The target is a bacterial STAS domain-containing protein: MENKNFTLNFKTSGTVTIVEFSGYLAAGVTERLVPEVESRLVQGCRNFLFDFRGVTMLESAAVAGILSTTEKIVDERQGYLAFCNLNDVSQRVLEMVGVFLYAGCFDTAEEAIAEMTD

The starting binder is a nanobody (VHH), numbered sequentially rather than by an antibody scheme: EVQLVESGGGLVQPGGSLRLSCAASGSFGNVIQQAWYRQAPGKGRELVAGISSDGGTLYADSVKGRFTISRDNAKNTLYLQMNSLRPEDTAVYYCAFLDDVDDSDGLGIYWGQGTLVTVSS

In silico complex, binder last:
């Protein structure tokens, strides 16, 4: 069995909720991501930044969960979502499934936060 | 070996129509998304339309209502019907397949070589 470990770390910068993704993103990502984002949406949070600096791999189940969460934030709850620090492969994968029709994409967390707080 | 070959590009007048095809061959793992991209002179490659394994479709705003993505699984062929073409649709069009290859434990993207569409009076 390959070791498919990942972490999610939630923190705040002003009005922006930052989710730091790290490691090998597989099926378990959705089970952790969805409830935590929903909790923040219920609390009234509307600005989310998904930081992919630590991400080494994406599997289809993780991509599906990320897309579903993107739609919930942006389409259902009228919030804003951006991604940052994507490696080339992750960026193309998320682009191809349509994530960036809903969400922004920035090189760094600092750039994304500046745009989201203007 | 996996190959994607686009066809159907050409010169067309504004308001005209073209249908692009992307014939796929080779061994795929589990294709989860198929898409058309385009690249206009001096610009980056941009997503035009996508279709998921479940049949869900997505479109760039610039082409909604004018372009239709479809596929024929029996022929292993992806299509893009382009109607009401405009000069700004001029680009090289590429098909792409997002494949979940079991032995790599990750996702891979296969690209075709491209087919040129020119919309000019």
């Amino acid at each position: 069995m390959e070791n498919k470990n990942f972490t999610l770390n939630f923190k705040t910068s002003g009005t922006v909720t930052i989710v730091e993704f790290s490691g090998y993103l597989a099926a378990g990502v959705t089970e952790r991501l969805v409830p935590e984002v929903e909790s923040r949406l219920v609390q009234g949070c509307r600005n989310f930044l998904f930081d992919f600096r630590g991400v080494t791999m994406l599997e289809s189940a993780a991509v599906a969960g990320i897309l579903s969460t993107t739609e919930k934030i942006v389409d259902e709850r009228q919030g804003y979502l951006a991604f940052c620090n994507l490696n080339d492969v992750s960026q193309r994968v998320l682009e191809m499934v349509g994530v960036f029709l809903y969400a922004g994409c920035f090189d760094t967390a600092e750039e994304a936060i500046a745009e989201m707080t203007d | 070996e996996v190959q994607l070959v686009e066809s159907g590009g050409g010169l067309v007048q504004p308001g005209g129509s073209l249908r692009l095809s992307c014939a796929a061959s080779g061994s795929f793992g589990n294709v989860i998304q198929q898409a058309w991209y385009r690249q206009a002179p001096g610009k980056g490659r941009e997503l035009v339309a996508g279709i998921s394994s479940d049949g869900g479709t997505l479109y760039a705003d610039s082409v909604k209502g004018r372009f239709t993505i479809s596929r024929d699984n029996a022929k292993n062929t992806l299509y893009l019907q382009m109607n009401s073409l405009r000069p700004e649709d001029t680009a090289v069009y590429y098909c792409a397949f997002l494949d979940d290859v079991d032995d790599s434990d990750g996702l891979g993207i296969y690209w075709g070589q491209g087919t040129l569409v020119t919309v000019s009076s």

The site takes in the target's helical residues Ser60, Arg92, Val93, Glu95, Met96, Val97 and Leu101, along with Tyr24, Glu59 and Gly98 in loops. The nanobody meets it with all three CDRs and framework residue Tyr37. All structures and binding effects here are model predictions, not experimental findings. Each trial mutates the best design so far and is compared with it.

In trial 1, the L58I, F97L, D105E, I109S variant shows much poorer predicted binding. It has no dependable pose, so only the old contacts can guide us. The binder's Leu58 in CDR2 rests on target Gly98 and Leu101, and its Ile109 in CDR3 on target Arg92 and Met96. Serine would give up much of the latter packing, while glutamate at 105 keeps a negative charge near target Glu59. No single mutation can be blamed, and all are dropped.

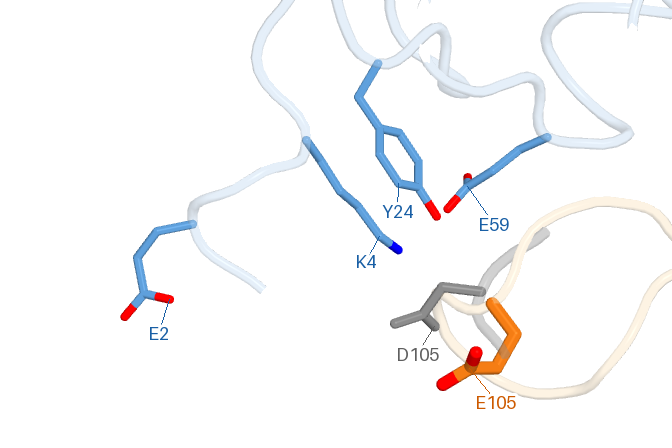
D105E near target Lys4, Tyr24 and Glu59, with the old side chain gray, the new one orange and target residues blue. Dashes in these pictures mark polar contacts in a single prediction; the text follows the consensus of the predictions, so the two can differ.

In trial 2, predicted binding by the I32M, L58N, F97W, D100R variant trails far behind that of the starting design. The model cannot place it with confidence. In the original, binder Ile32 in CDR1 packs against target Ser60, and binder Asp100 hydrogen bonds to the same serine. A long, positive arginine may not reproduce that bond, and asparagine at 58 offers less nonpolar surface to target Leu101. The starting design stays.

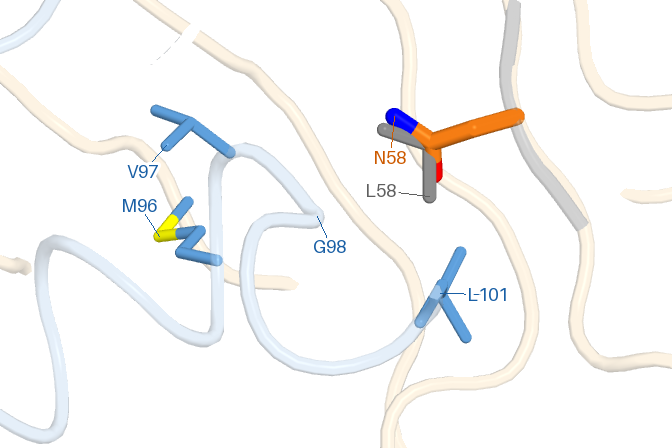
L58N overlaid on the earlier pose, with target Met96, Gly98 and Leu101.

Trial 3 pairs D105N with I109K, which sharply decreases the binder's predicted affinity. No reliable complex emerges. Removing the charge from binder Asp105 ought to ease repulsion from target Glu59, but lysine at 109 replaces a hydrophobic contact with a positive charge beside target Arg92. That makes the lysine my main suspect, though the pair is not separated. Neither is kept.

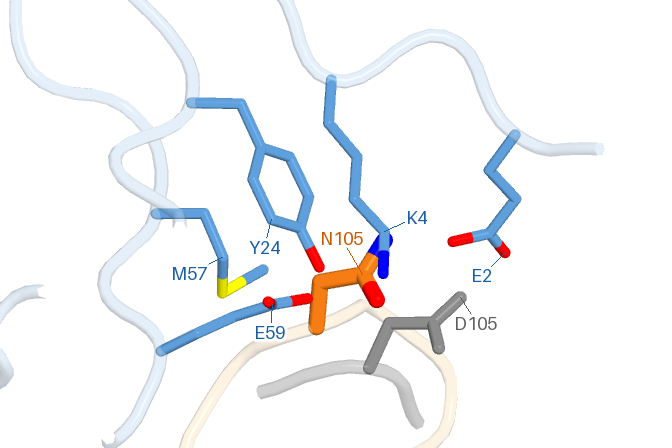
D105N overlaid on the earlier pose, with target Tyr24, Met57 and Glu59.

In trial 4, variant A35E comes out as strongly affinity-lowering in the prediction. Binder Ala35 in CDR1 sits against target Met96, and with glutamate there the pose becomes uncertain. The new side chain probably has too little room, and it would also bury a charge against methionine, close to target Glu95. Alanine stays.

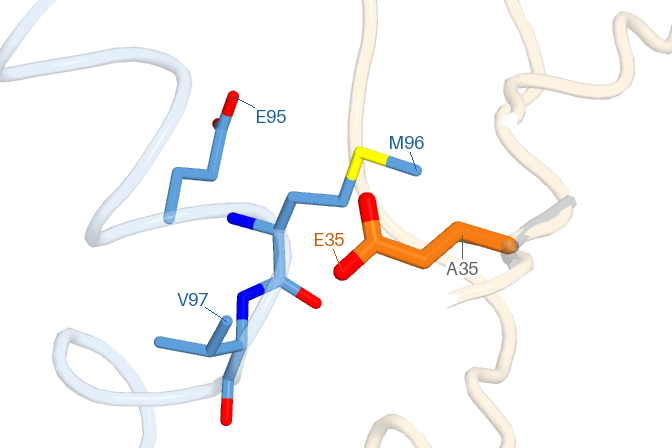
A35E overlaid on the earlier pose, with target Glu95, Met96 and Val97.

If Q33Y and S104V are applied, as in trial 5, predicted binding goes down steeply. Binder Gln33 in CDR1 hydrogen bonds to the backbone of target Met96 and packs against Met96 and Val97, whereas binder Ser104 only brushes target Tyr24. The variant has no trustworthy pose, but trading a well-placed amide for a bulky ring seems the likelier problem. Both mutations are discarded.

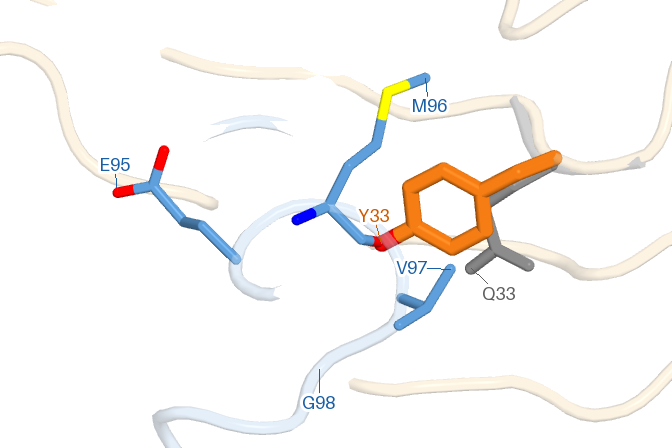
Q33Y overlaid on the earlier pose, with target Met96, Val97 and Gly98.

Trial 6 concerns L98Q, and modelled binding worsens greatly. Binder Leu98 in CDR3 lies on target Val93 and Met96, a hydrophobic patch that suits leucine well. Glutamine is roughly as large but polar, and it yields no convincing pose. The likely cost is burying an amide without a hydrogen-bonding partner, so leucine is retained.

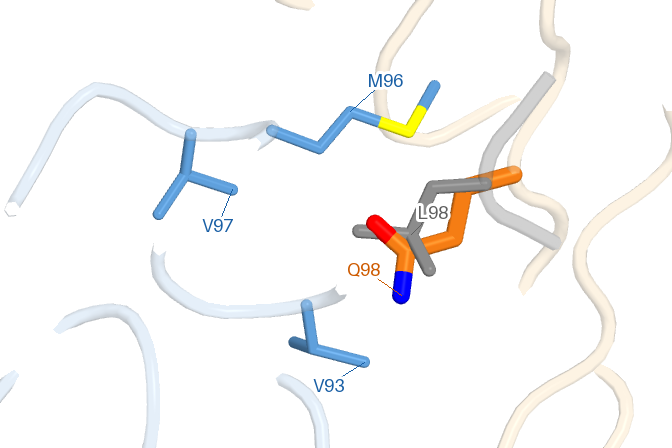
L98Q overlaid on the earlier pose, with target Val93, Met96 and Val97.

In trial 7, the A35L, A96V, D105Y, G106L variant shows far weaker predicted binding. Every mutation adds bulk, and the complex is no longer modelled reliably. Binder Ala35 and Ala96 both touch target Met96, so enlarging them together could crowd it. In CDR3, the backbone of Asp105 bonds to target Tyr24, and Gly106 skims target Tyr24, Met57 and Leu58. The set is rejected, which says little about any one member.

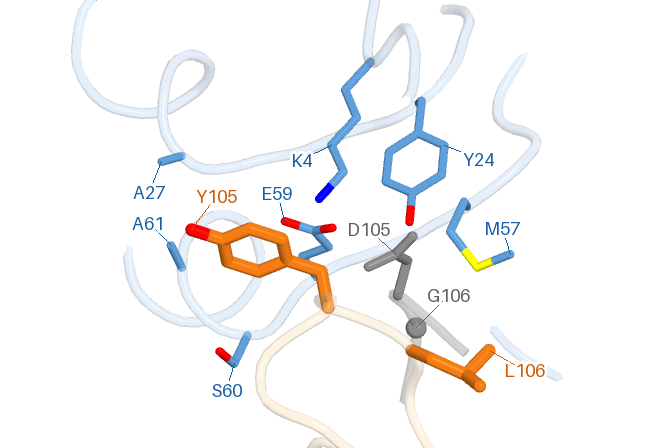
D105Y and G106L overlaid on the earlier pose, with target Tyr24, Met57, Glu59 and Ser60.

In trial 8, predicted binding by the Q33N variant surpasses that of the best design so far. Asparagine is one methylene shorter than glutamine, yet keeps the hydrogen bond to the target's Met96 backbone and the packing on Met96 and Val97.

The differences appear elsewhere. Binder Tyr37 gains packing on target Arg92, the backbone of framework Arg45 bonds to that arginine, and binder Leu107 forms a backbone-to-backbone bond with target Leu58. Meanwhile, target Met96 loses its backbone bond to Tyr37 and its packing with binder Ala96. My reading is that the shorter amide lets the nanobody settle a little differently. Q33N is carried forward.

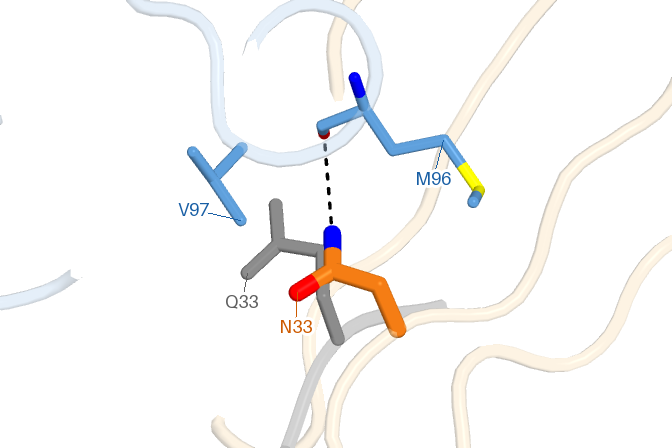
Q33N with target Met96 and Val97.

Trial 9 makes the A35Q change, which greatly decreases the binder's predicted affinity. Alanine's contact with target Met96 gives way to an unresolved pose. Since neutral glutamine fares badly just as glutamate does, charge cannot be the whole explanation. Lack of space fits both, as might a polar group against methionine. The Q33N design stands.

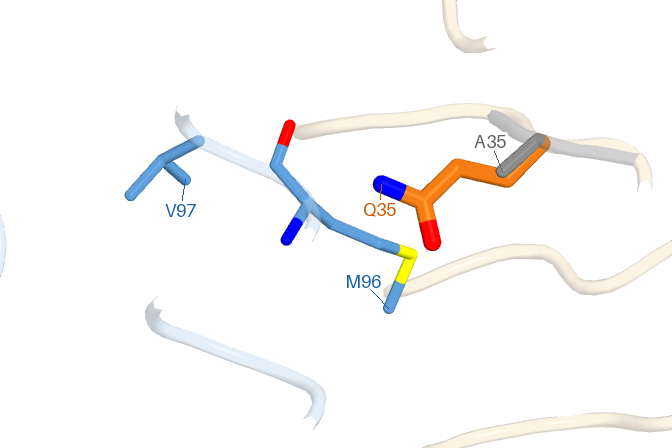
A35Q overlaid on the earlier pose, with target Met96 and Val97.

In trial 10, variant L58H, D100Q, S104Y, D105W is predicted to be heavily affinity-lowering. Beforehand, binder Asp100 bonds to target Ser60 and the backbone of binder Ser104 to target Tyr24, while binder Leu58 and Asp105 make only glancing contacts. Neighboring aromatic rings at 104 and 105 may distort CDR3, but without a credible pose that is conjecture. Nothing is kept.

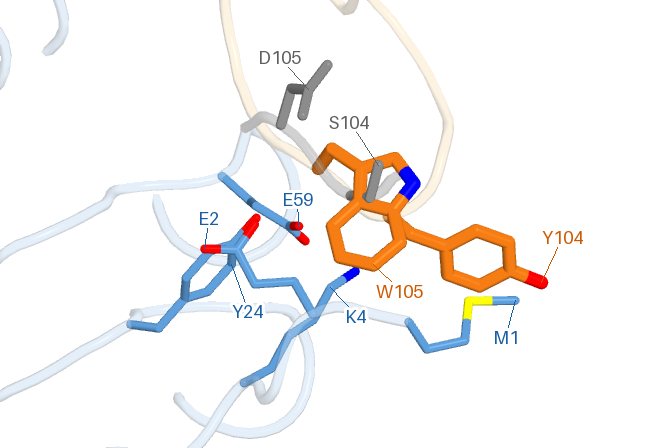
D105W and S104Y with target Lys4, Tyr24 and Glu59.

If N30S, L58Q, D100V and D105G are applied, as in trial 11, predicted binding goes up. Where the binder's Leu58 only grazes the target, Gln58 hydrogen bonds to the backbone of target Glu95 and Met96 and packs on target Leu101. Backbone carbonyls near a helix end are natural partners for an amide with enough reach.

Binder Gly105 bonds through its backbone to both the backbone and side chain of target Ser60, perhaps because glycine lets the loop bend closer. It also removes an acid from the neighborhood of target Glu59. On the other hand, binder Val100 gives up aspartate's bond to Ser60, and binder Leu107 loses its bond to target Leu58. Binder position 30 has no steady contact either way. The mutations share the credit and go forward together.

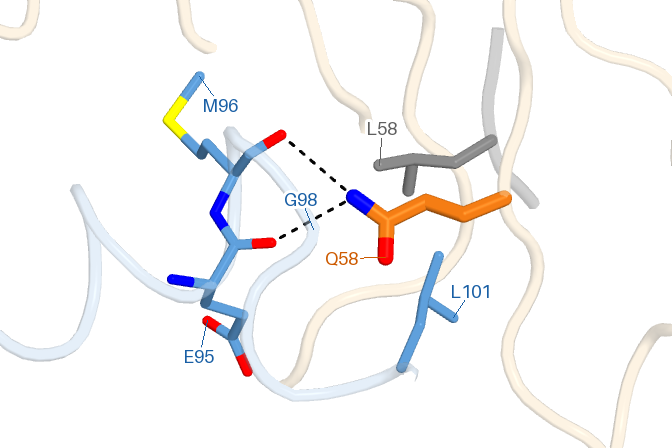
L58Q with target Glu95, Met96, Gly98 and Leu101.

Trial 12 combines A35L and S104K, and expected binding worsens severely. Binder Ala35 now just grazes target Met96, and Ser104 lightly touches target Lys4 and Glu59, so a lysine there would meet both charges. No firm pose is available to settle the cause. Still, another large side chain at 35, this time hydrophobic, is consistent with a size limit. The pair is dropped.

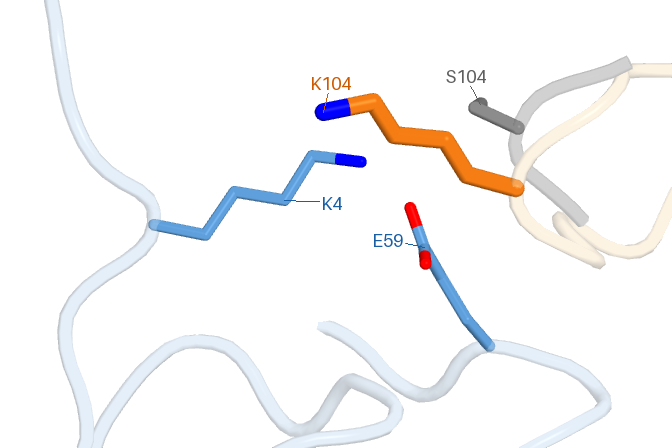
S104K overlaid on the earlier pose, with target Lys4 and Glu59.

In trial 13, the F97K, L98K, V100P, L107R variant shows much poorer predicted binding. Binder Leu98 normally covers target Val93 and Met96, and binder Leu107 lies along target Glu59 and Ser60. Both become charged, as does Phe97, while proline constrains CDR3. The pose is uncertain, and any attraction between arginine and Glu59 is apparently not enough to compensate. The trial 11 design remains.

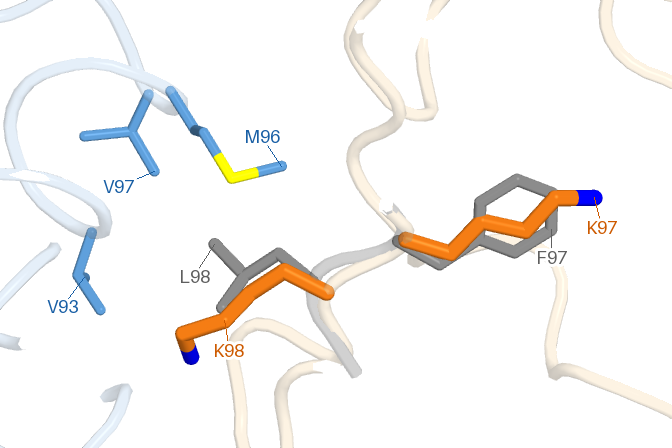
L98K and F97K overlaid on the earlier pose, with target Val93, Met96 and Val97.

In trial 14, predicted binding by the A96V variant resembles that of the best design so far. Valine at this CDR3 position packs on target Met96 just as alanine does. Binder Leu107 picks up target Val93, but binder Ile109 loses its packing on target Arg92 and Met96. The extra bulk seems to redistribute contacts without a net benefit, so alanine stays.

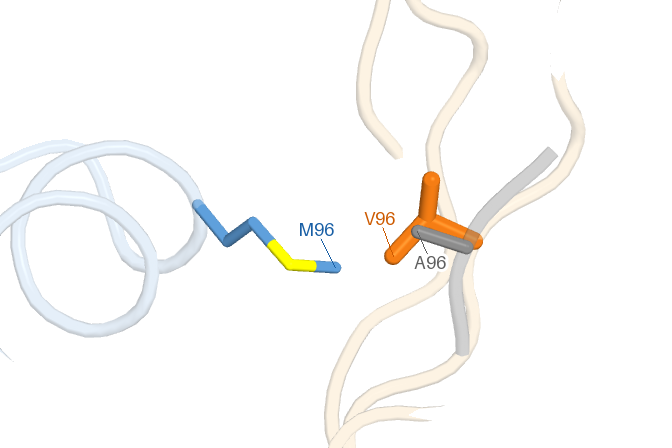
A96V with target Met96.

Trial 15 brings together A96V, S104V, G105R and G106Q, which markedly decrease the binder's predicted affinity. A96V is neutral alone, so suspicion falls on the other mutations. Replacing both CDR3 glycines restricts the loop just where Gly105 bonds to target Ser60. That is an inference, since no reliable pose is found, and the set is discarded.

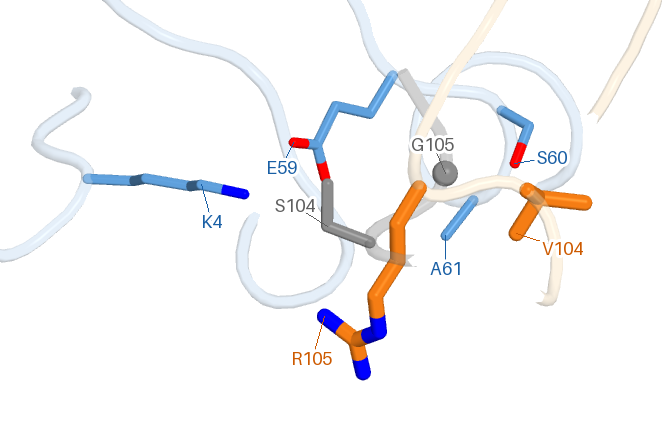
S104V and G105R overlaid on the earlier pose, with target Lys4, Glu59 and Ser60.

In trial 16, variant N33D, S104L, G105P, I109V is predicted to be strongly affinity-lowering. Unlike binder Asn33, aspartate cannot donate a side-chain hydrogen bond to the target's Met96 backbone. Proline at 105 lacks a backbone NH and could disrupt the bonding to target Ser60, and valine shortens Ile109 where it touches target Arg92, Val93 and Met96. The model gives no clear pose to distinguish these possibilities, and none of the mutations is retained.

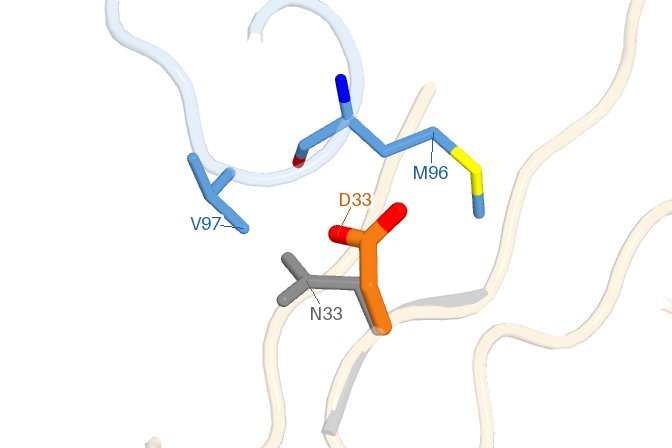
N33D overlaid on the earlier pose, with target Met96 and Val97.

If S104T and G106L are applied, as in trial 17, predicted binding goes up. Binder Gly106 hardly reaches target Glu59, but leucine there packs on target Tyr24 and Met57, both good hydrophobic partners. Thr104 remains peripheral. Binder Leu107 regains its backbone bond with target Leu58 and adds packing on target Val63, while binder Gln58 loses target Leu101 and binder Ile109 loses target Met96.

The contacts suggest that leucine contributes more, though it is not tested alone. Its presence in trial 7 also shows how little a rejected set says about its parts. Both mutations are carried forward.

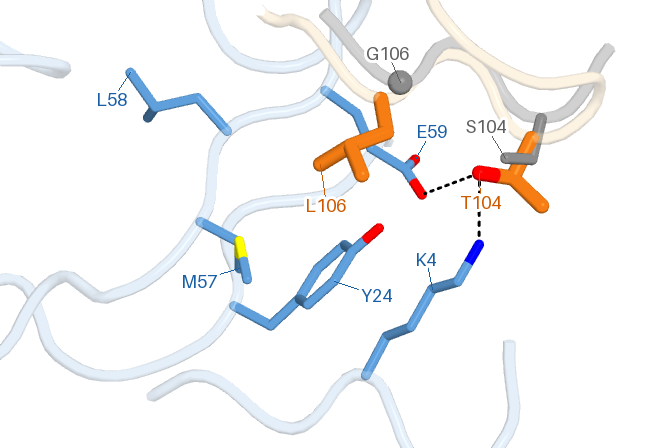
G106L and S104T with target Tyr24, Met57, Leu58 and Glu59.

Trial 18 concerns L107E, and predicted binding worsens drastically. Binder Leu107 packs on target Glu59, Ser60 and Val63, and its backbone bonds to target Leu58. Glutamate leaves the model without a settled pose, plausibly because it both removes hydrophobic packing and puts a negative charge beside Glu59. Leucine stays.

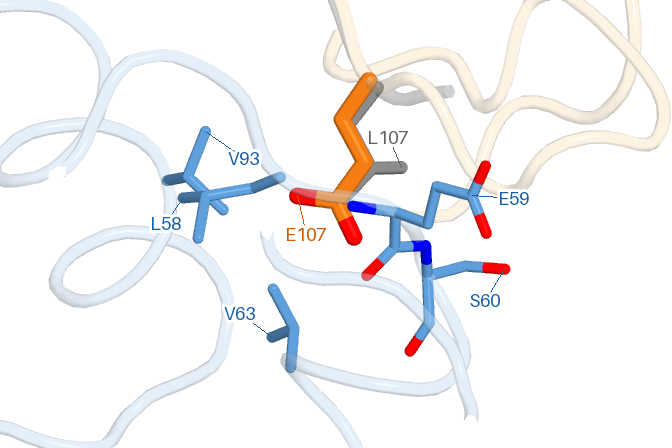
L107E overlaid on the earlier pose, with target Glu59, Ser60, Val63 and Val93.

In trial 19, the G29S, V101D, D102T, G108T variant shows better predicted binding. None of these CDR1 and CDR3 positions touches the target consistently, before or after, so direct contacts do not explain the gain. A change in loop shape may be responsible. Binder Gln58 recovers target Leu101, Val100 packs on target Ser60, and Gly105 gains a backbone bond to that serine. In exchange, binder Ala35 loses its packing on target Met96, Leu106 leaves target Met57, and Leu107 loses its bond to target Leu58. The set is kept.

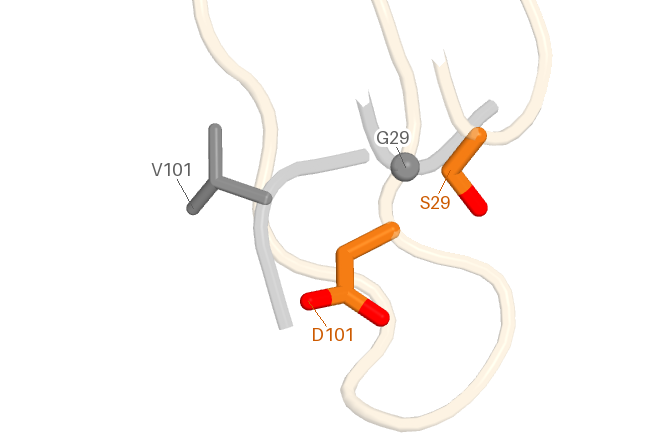
G29S and V101D, with no target residue close enough to be drawn.

The trial 19 design is the best overall, with a confidently modelled interface and far better predicted binding than the start: EVQLVESGGGLVQPGGSLRLSCAASGSFSSVINQAWYRQAPGKGRELVAGISSDGGTQYADSVKGRFTISRDNAKNTLYLQMNSLRPEDTAVYYCAFLDVDTDTGLLTIYWGQGTLVTVSS

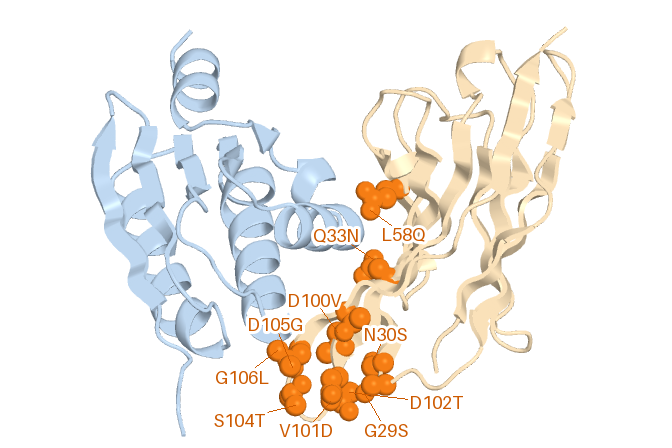
The final complex, with the target pale blue, the binder pale orange and side chains that differ from the start as orange spheres.

For this target, the predictions favor a close hydrophobic fit around its Met96 and Val93, supplied by binder Leu98, Ile109 and a small residue at 96, either alanine or valine. They favor neutral amides that bond to the target backbone there, with asparagine at 33 and, on less direct evidence, glutamine at 58. In the framework, Tyr37 packs on target Arg92, Glu95 and Met96 and bonds to Glu95, supported by Arg45 and Leu47, though none of these three is mutated. Around target Glu59 and Ser60, the favored arrangement is binder Gly105 for backbone hydrogen bonding, with Val100, Leu106 and Leu107 for packing.

The clearest things to avoid, each tested alone, are glutamate or glutamine in place of the binder's small Ala35, a polar glutamine at 98 and an acid at 107. Replacing Ile109 or Phe97, putting tyrosine or aspartate at 33, and placing bulky residues or proline at 105 also look unfavorable, but those predictions come only from combined mutations.